Researcher: The target is the bacteriophage SP-beta YorD domain-containing protein from Schleiferilactobacillus harbinensis, possibly just one domain of it: MAETDTYKQVFMTYPVQQQDGNFYHIDYVPQYVPVEYPKTTDPIPSELQGKIPKYDWQTSEWIDSQIDPTTAAITALQANAALLMAQFSMIKSTLTGLQKQVASLTNPATTTTTKEA

The starting design is a 72-residue minibinder: SDYEYAASEHYNVVFFDAERRRWNVIIGLRIVVFDVRTGELTERPISPEERRRIIRDAVRNNPNVYLYPALQ

Backbone model:
Amino acid sequence: MAETDTYKQVFMTYPVQQQDGNFYHIDYVPQYVPVEYPKTTDPIPSELQGKIPKYDWQTSEWIDSQIDPTTAAITALQANAALLMAQFSMIKSTLTGLQKQVASLTNPATTTTTKEA
Amino acid sequence: SDYEYAASEHYNVVFFDAERRRWNVIIGLRIVVFDVRTGELTERPISPEERRRIIRDAVRNNPNVYLYPALQ
Repeated sequence: MAETDTYKQVFMTYPVQQQDGNFYHIDYVPQYVPVEYPKTTDPIPSELQGKIPKYDWQTSEWIDSQIDPTTAAITALQANAALLMAQFSMIKSTLTGLQKQVASLTNPATTTTTKEA
Repeated sequence: SDYEYAASEHYNVVFFDAERRRWNVIIGLRIVVFDVRTGELTERPISPEERRRIIRDAVRNNPNVYLYPALQ
């Protein structure tokens, strides 16, 4: 128990932005756990405060992704909205198809003569 | 690899094609495309091979590819 009570901060790194707009997420592992690609214990330098940092595995350094944080936040919201729009479109298409199938089964004659589109 | 992670059907994948001004949304083996200039929304099926290729190209060509856990 005591040997495993100390934890260290690790960064799980990604080459693409996650849902929060970052190229990483923070985790905590016991001190004795080895940390290797794609995780690093390298701290994010203070000069990257206010930037969106990305870990460069070729140089083993955090770099400025050069993505504007406000633009990244707006774009992430737009991506979420696009997902929701796509999901709703697929639900509507399915529902419309089911409604037509039910109408055809219950009233086949009225389906051909009294369309109410 | 990052492609294998993104290509898994456990994730919905979203990216913007800036050249064509279109959002691309991949849900399972379907892709929905939303054109922001016209408002047109289209939907079509894709094969597992096409899904993998589209995602690979998107990750290579776009800084902003978003992964959303899918309900499975």

How does it sit?

Modeller: Every structure and outcome here is computed, not measured. The binder's strands lie against a target helix. Binder residues Val14, Trp23, Val25, Ile27, Val32, Tyr66 and Tyr68 cover a largely nonpolar face that includes the target's Ala79, Ala82, Leu83, Ala86 and Met90. The binder's Asp2 and Val59 touch a target loop at Pro15 and Val16.

Researcher: Do V32R, E43K and Y68K together weaken the predicted interaction?

Modeller: Yes, it weakens, and no reliable pose emerges. The binder's Val32 lay against the target's Ala86 and Met90, and its Tyr68 against Gln19, Asn80 and Leu83; its Glu43 only grazed the helix. Positive charges probably suit this greasy face poorly, though no single substitution can be blamed.

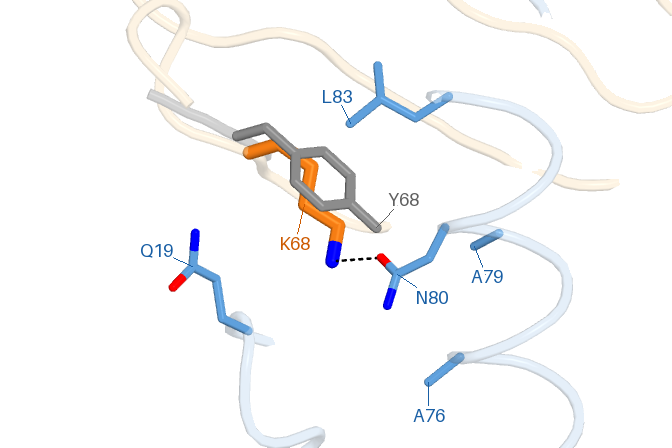
Y68K near the target's Gln19, Asn80 and Leu83, with the old side chain gray, the new one orange and target residues blue. These views use one predicted model apiece and draw its polar contacts as dashes; the text counts only contacts that most of the models share.

Researcher: Is the P69L variant predicted to bind more strongly?

Modeller: No, it appears comparable. Proline and leucine alike only brush the target's Gln19, so the extra hydrophobic surface finds little to cover. The starting design remains the baseline.

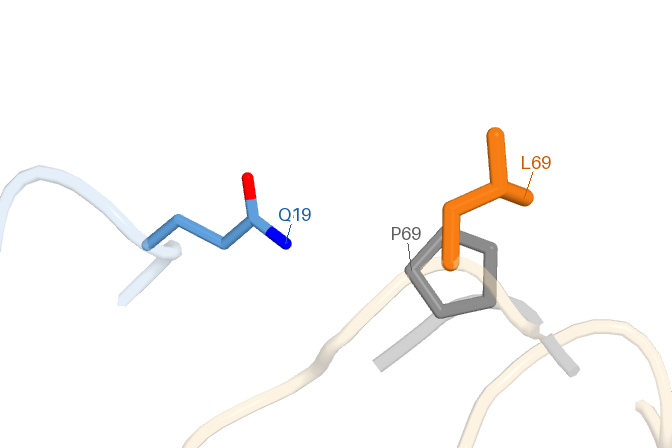
P69L beside the target's Gln19.

Researcher: My colleague expects I27M with F34Q and P69E to bind more poorly than the baseline. Is that so?

Modeller: No, predicted binding is comparable, and the baseline stands. Methionine, also nonpolar, covers the same target residues as isoleucine: Leu83, Ala86, Gln87 and Met90. The binder's Gln34 keeps little of phenylalanine's contact with the target's Met85, and its Glu69 has no lasting partner.

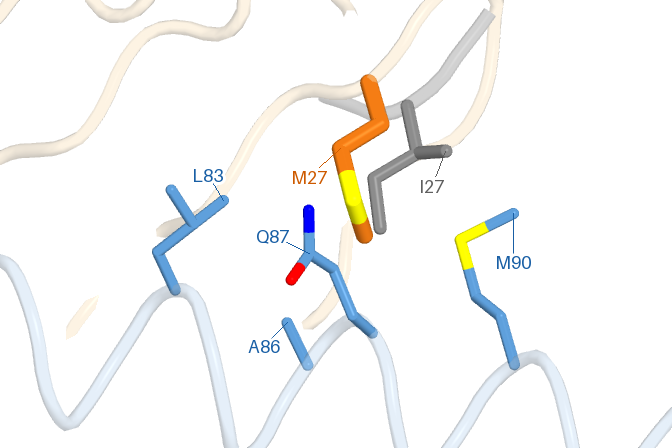
I27M among the target's Leu83, Ala86, Gln87 and Met90.

Researcher: Do V14T, W23L and P63S weaken the modelled interaction?

Modeller: Yes, severely, leaving no dependable pose. The binder's Val14 met the target's Ala79 and Leu83, its Trp23 spanned Gln78, Ala79 and Ala82, and its Pro63 was peripheral. A hydroxyl in a nonpolar spot and the loss of a broad ring are both plausible causes.

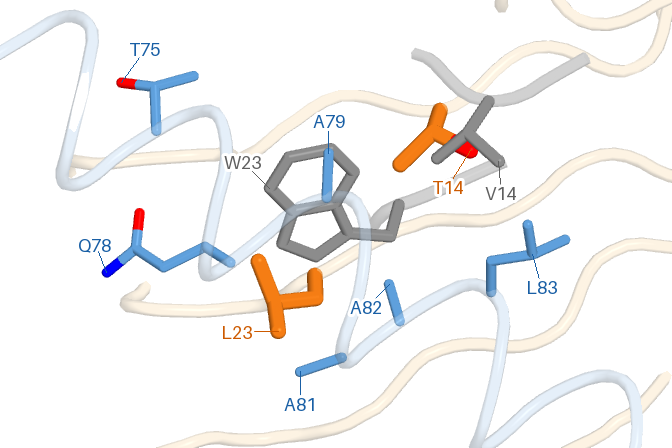
W23L and V14T near the target's Gln78, Ala79, Ala82 and Leu83.

Researcher: Is D2M predicted to bind more strongly?

Modeller: No, it appears comparable and is not kept. Methionine retains aspartate's contact with the target's Pro15 and reaches Val16, but the binder's Val32 leaves the target's Met90. Gains and losses may cancel.

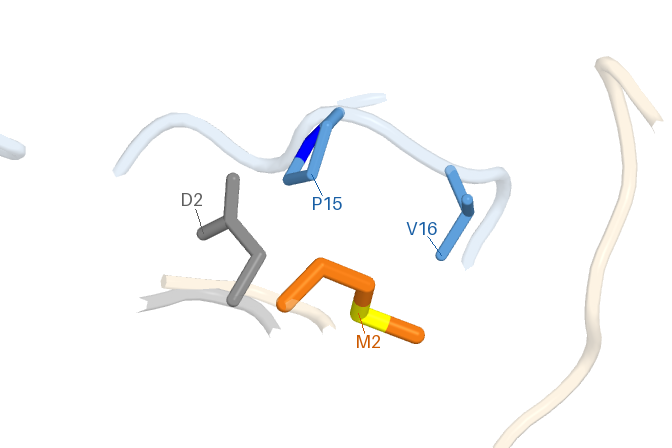
D2M beside the target's Pro15 and Val16.

Researcher: Is my colleague right that D2L with V14M and P69F should bind more poorly?

Modeller: Yes, predicted binding is far poorer, with no credible pose. Binder positions 2 and 69 have each tolerated a nonpolar substitution, so suspicion falls on Met14, which may be too long for valine's place against the target's Ala79 and Leu83.

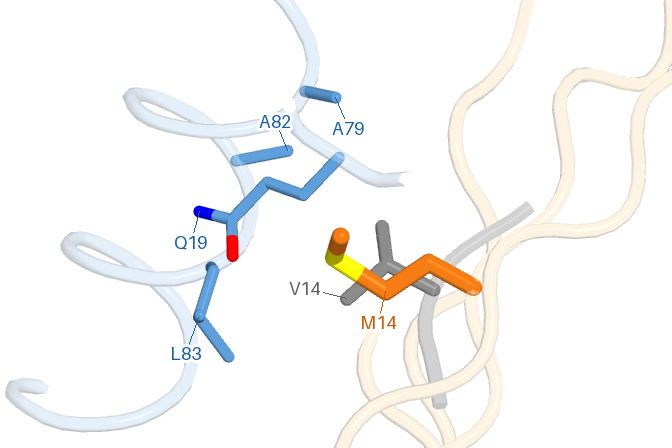
V14M near the target's Ala79, Ala82 and Leu83.

Researcher: Does F34Y weaken the predicted interaction?

Modeller: No, it is essentially unaffected, so the baseline stays. Either ring rests on the target's Met85, and the added hydroxyl finds no hydrogen-bond partner on the target.

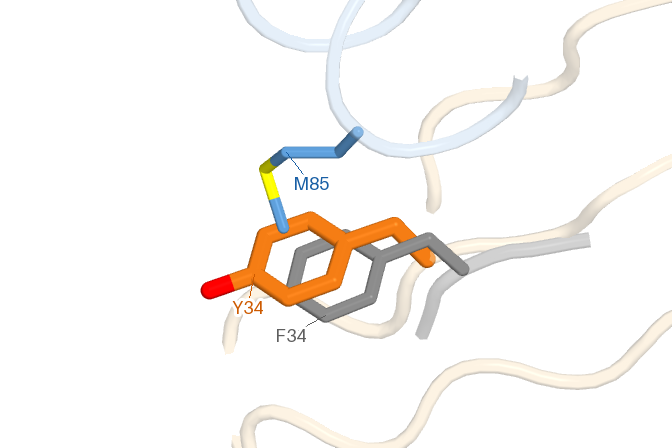
F34Y against the target's Met85.

Researcher: Is the variant with N62P, Y66T and Y68F predicted to bind more strongly?

Modeller: Yes, it appears stronger and becomes the baseline. At binder position 66, tyrosine covered the target's Thr75, Ala76 and Ala79; threonine keeps Ala79 and meets Gln18 and Gln19. The binder's Phe68 gives up tyrosine's hydrogen bond to the target's Asn80 backbone but adds contact with Ala79. Position 62 makes no lasting contact either way.

Meanwhile, the binder's Leu67 gains backbone-to-backbone hydrogen bonds with the target's Gln17 and Gln19. That strand-like pairing may explain the gain, though the credit cannot be divided among the substitutions.

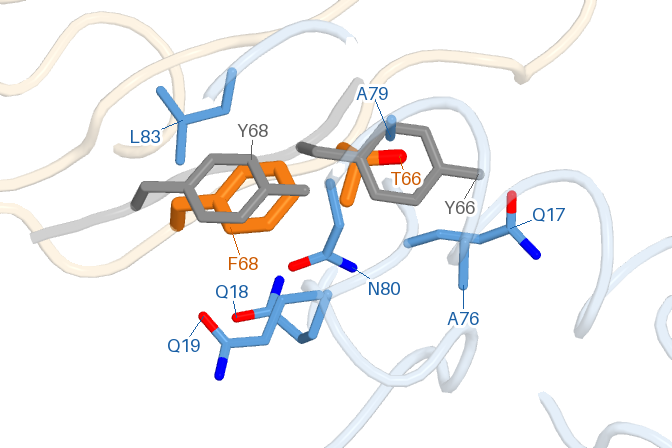
Y66T and Y68F between the target's Gln17 to Gln19 and its Ala79, Asn80 and Leu83.

Researcher: My colleague thinks W23Y with V32F should bind more poorly. Do you agree?

Modeller: Yes, the prediction is poorer. The binder's Tyr23 hydrogen-bonds to the target's Gln78 but loses tryptophan's contact with Ala79. Its Phe32 adds the target's Ser89 to Ala86 and Met90, while neighbouring Leu41 and Glu43 lose packing on that helix. The larger ring may be crowding them.

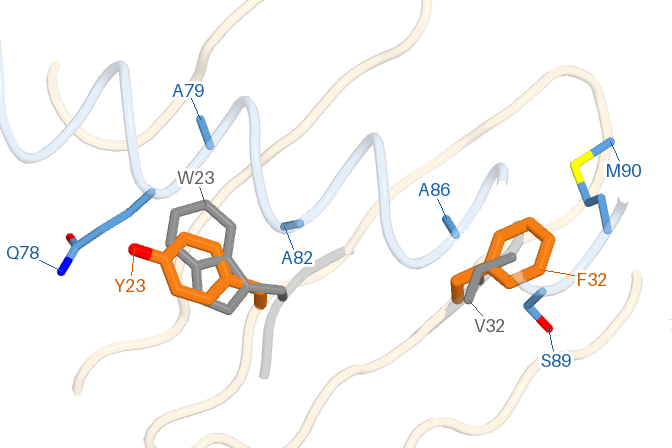
W23Y and V32F along the target's Gln78, Ala79, Ala82, Ala86, Ser89 and Met90.

Researcher: Does E43L weaken the modelled interaction?

Modeller: Yes, drastically, and the pose becomes uncertain. In the baseline, the binder's Glu43 lies against the target's Met90 and hydrogen-bonds to Ser93. Leucine is nonpolar and cannot accept that bond, which suggests this end of the interface needs a polar tip.

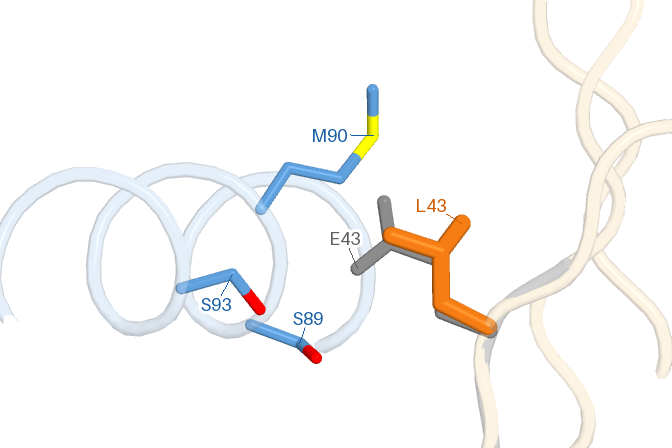
E43L near the target's Ser89, Met90 and Ser93, with the variant laid onto the baseline's pose.

Researcher: Is W23D with V25I predicted to bind more strongly?

Modeller: No, it appears far weaker, with no trustworthy pose. Aspartate puts a small, charged group where the binder's Trp23 covered the target's Ala79 and Ala82. That seems the likelier cause, though isoleucine could also overfill Val25's place against the target's Ala82, Leu83 and Ala86.

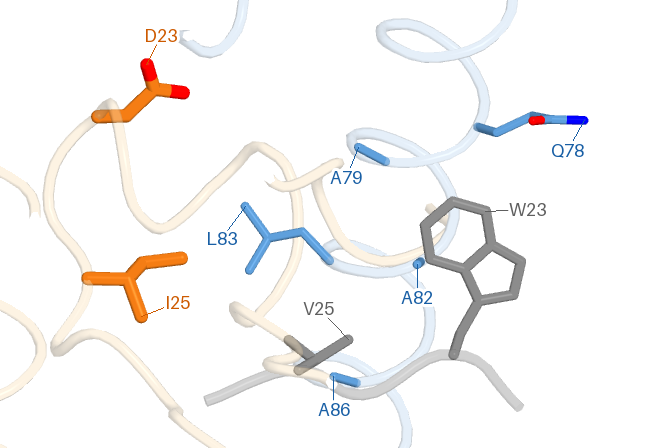
V25I and W23D near the target's Gln78, Ala79, Ala82, Leu83 and Ala86, with the variant laid onto the baseline's pose.

Researcher: Is my colleague correct to expect poorer binding from Y11L?

Modeller: Yes, it is predicted to be poorer. The binder's Tyr11 only skimmed the target's Tyr14 and Gln18; leucine holds neither, and the binder's Val59 comes off the target's Val16. The ring may help seat that loop, but such light contacts explain little.

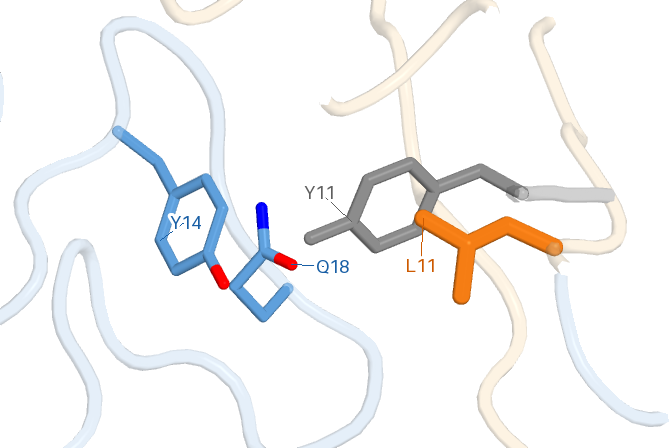
Y11L near the target's Tyr14 and Gln18.

Researcher: Does V14I weaken the predicted interaction?

Modeller: Yes, it does. The baseline's Val14 touches the target's Ala79, and isoleucine also reaches Leu83. Yet the binder's Val32 loses the target's Met90, and its Val59 and Val65 lose Val16. The extra carbon may act as a wedge, loosening contacts elsewhere.

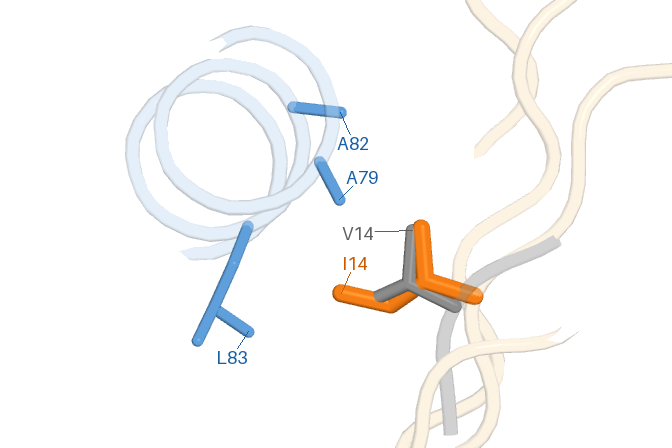
V14I near the target's Ala79, Ala82 and Leu83.

Researcher: Is A6V predicted to bind more strongly?

Modeller: Yes, it appears stronger and is carried forward. Alanine had no stable contact, whereas valine reaches the target's Pro15. The binder's Tyr3 replaces Asp2 against that proline, and its Tyr11 and Leu67 settle against the target's Tyr14. A little more nonpolar bulk seems to anchor the binder's first helix on this loop.

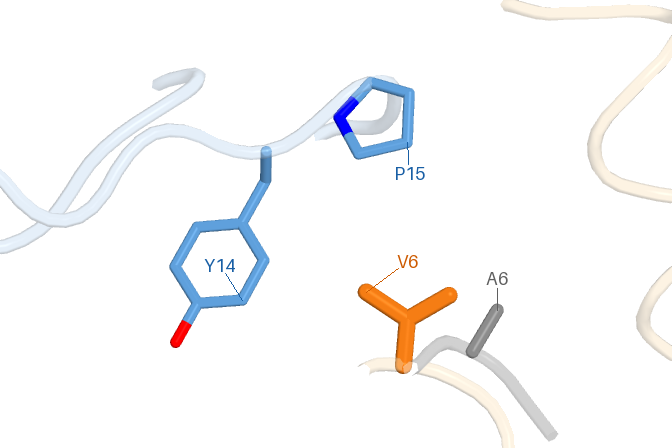
A6V beside the target's Tyr14 and Pro15.

Researcher: My colleague expects V14L with P69Y to bind more poorly. Is that true?

Modeller: Yes, far more poorly in the prediction, and the pose moves. The binder's Leu14 adds the target's Leu83 to Ala79, and its Tyr69 meets Gln18, where proline only brushed Gln19. But the binder's Tyr11 loses a hydrogen bond to the target's Tyr14, and its Leu41 and Val59 lose contacts. This fits crowding at position 14, although Tyr69 may contribute.

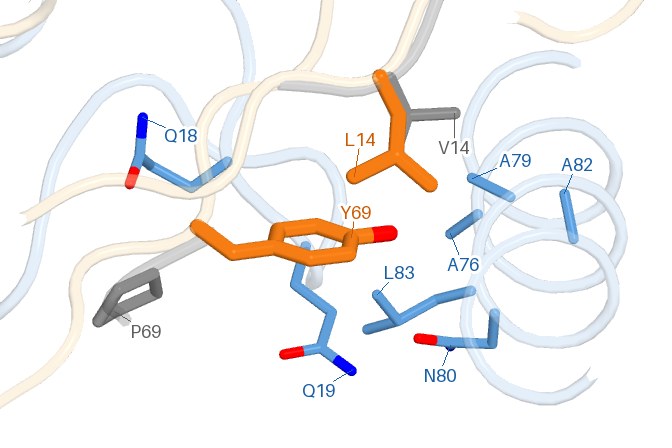
P69Y and V14L near the target's Gln18, Gln19, Ala79 and Leu83, with the old binder laid onto the new pose.

Researcher: Do Y11N, L41K and E43P weaken the modelled interaction?

Modeller: Yes, greatly, with no convincing pose. They remove the binder's Tyr11 ring from the target's Tyr14, its Leu41 from Ser89, and its Glu43 hydrogen bonds from Ser89 and Ser93. Proline also tends to disrupt strands. Any of these could be responsible.

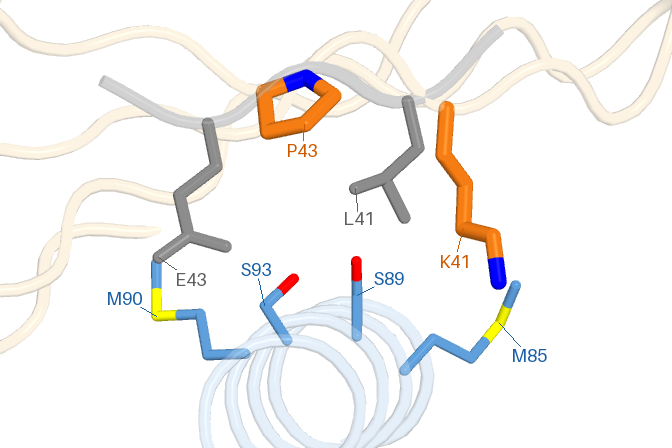
E43P and L41K near the target's Met85, Ser89, Met90 and Ser93.

Researcher: Is V59L with T66H predicted to bind more strongly?

Modeller: Yes, it appears stronger and becomes the baseline. The binder's Leu59 keeps valine's contact with the target's Val16 but not Pro15. Threonine at binder position 66 touched the target's Gln18 and Ala79; histidine spans Gln17, Thr75, Ala76 and Ala79. A polar ring bridging loop and helix plausibly helps, though neither substitution appears alone.

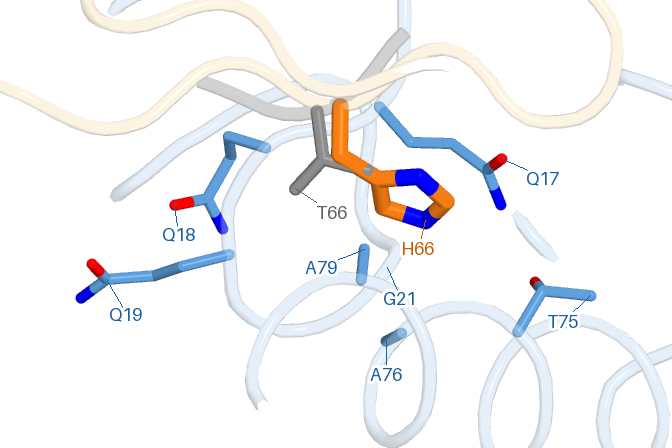
T66H between the target's Gln17 and its Thr75, Ala76 and Ala79.

Researcher: Which design is best overall?

Modeller: That last variant, with A6V, V59L, N62P, Y66H and Y68F relative to the start. Its predicted binding is far better, and its modelled interface is confident.

Its sequence is: SDYEYVASEHYNVVFFDAERRRWNVIIGLRIVVFDVRTGELTERPISPEERRRIIRDALRNPPNVHLFPALQ

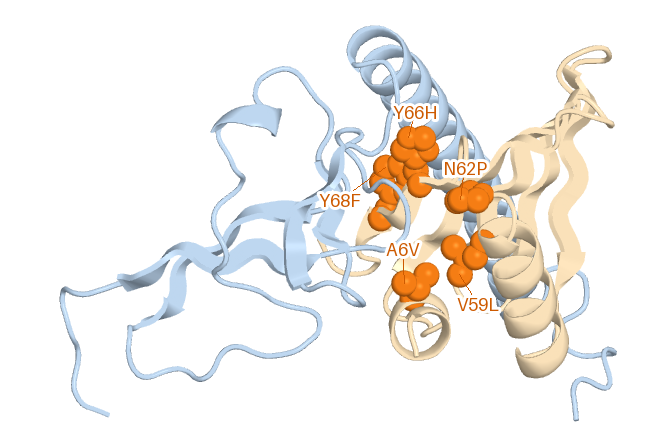
The final complex, with the target pale blue, the binder pale orange and side chains that differ from the start as orange spheres.

Researcher: What does this target want from a binder?

Modeller: The predictions favor gripping its helix and loop together. On the helix, they favor a nonpolar surface: the binder's Trp23 over the target's Ala79 and Ala82, compact valines at binder positions 14, 25 and 32, isoleucine or methionine at 27, and Phe68 against the target's Leu83. The binder's Glu43 suits the serine-bearing end.

On the loop, they favor the binder's Val6 against the target's Pro15, its Tyr11 against Tyr14, and backbone pairing of its Val65 and Leu67 with Gln17 and Gln19. The binder's Leu59 and His66 are favored as a pair. Binder positions 2, 34 and 69 look more tolerant.

They argue against enlarging the binder's Val14 or replacing its Tyr11 or Glu43 with leucine. Less certainly, since these changes came in combinations, they argue against shrinking its Trp23 or placing charges on the helix's nonpolar face.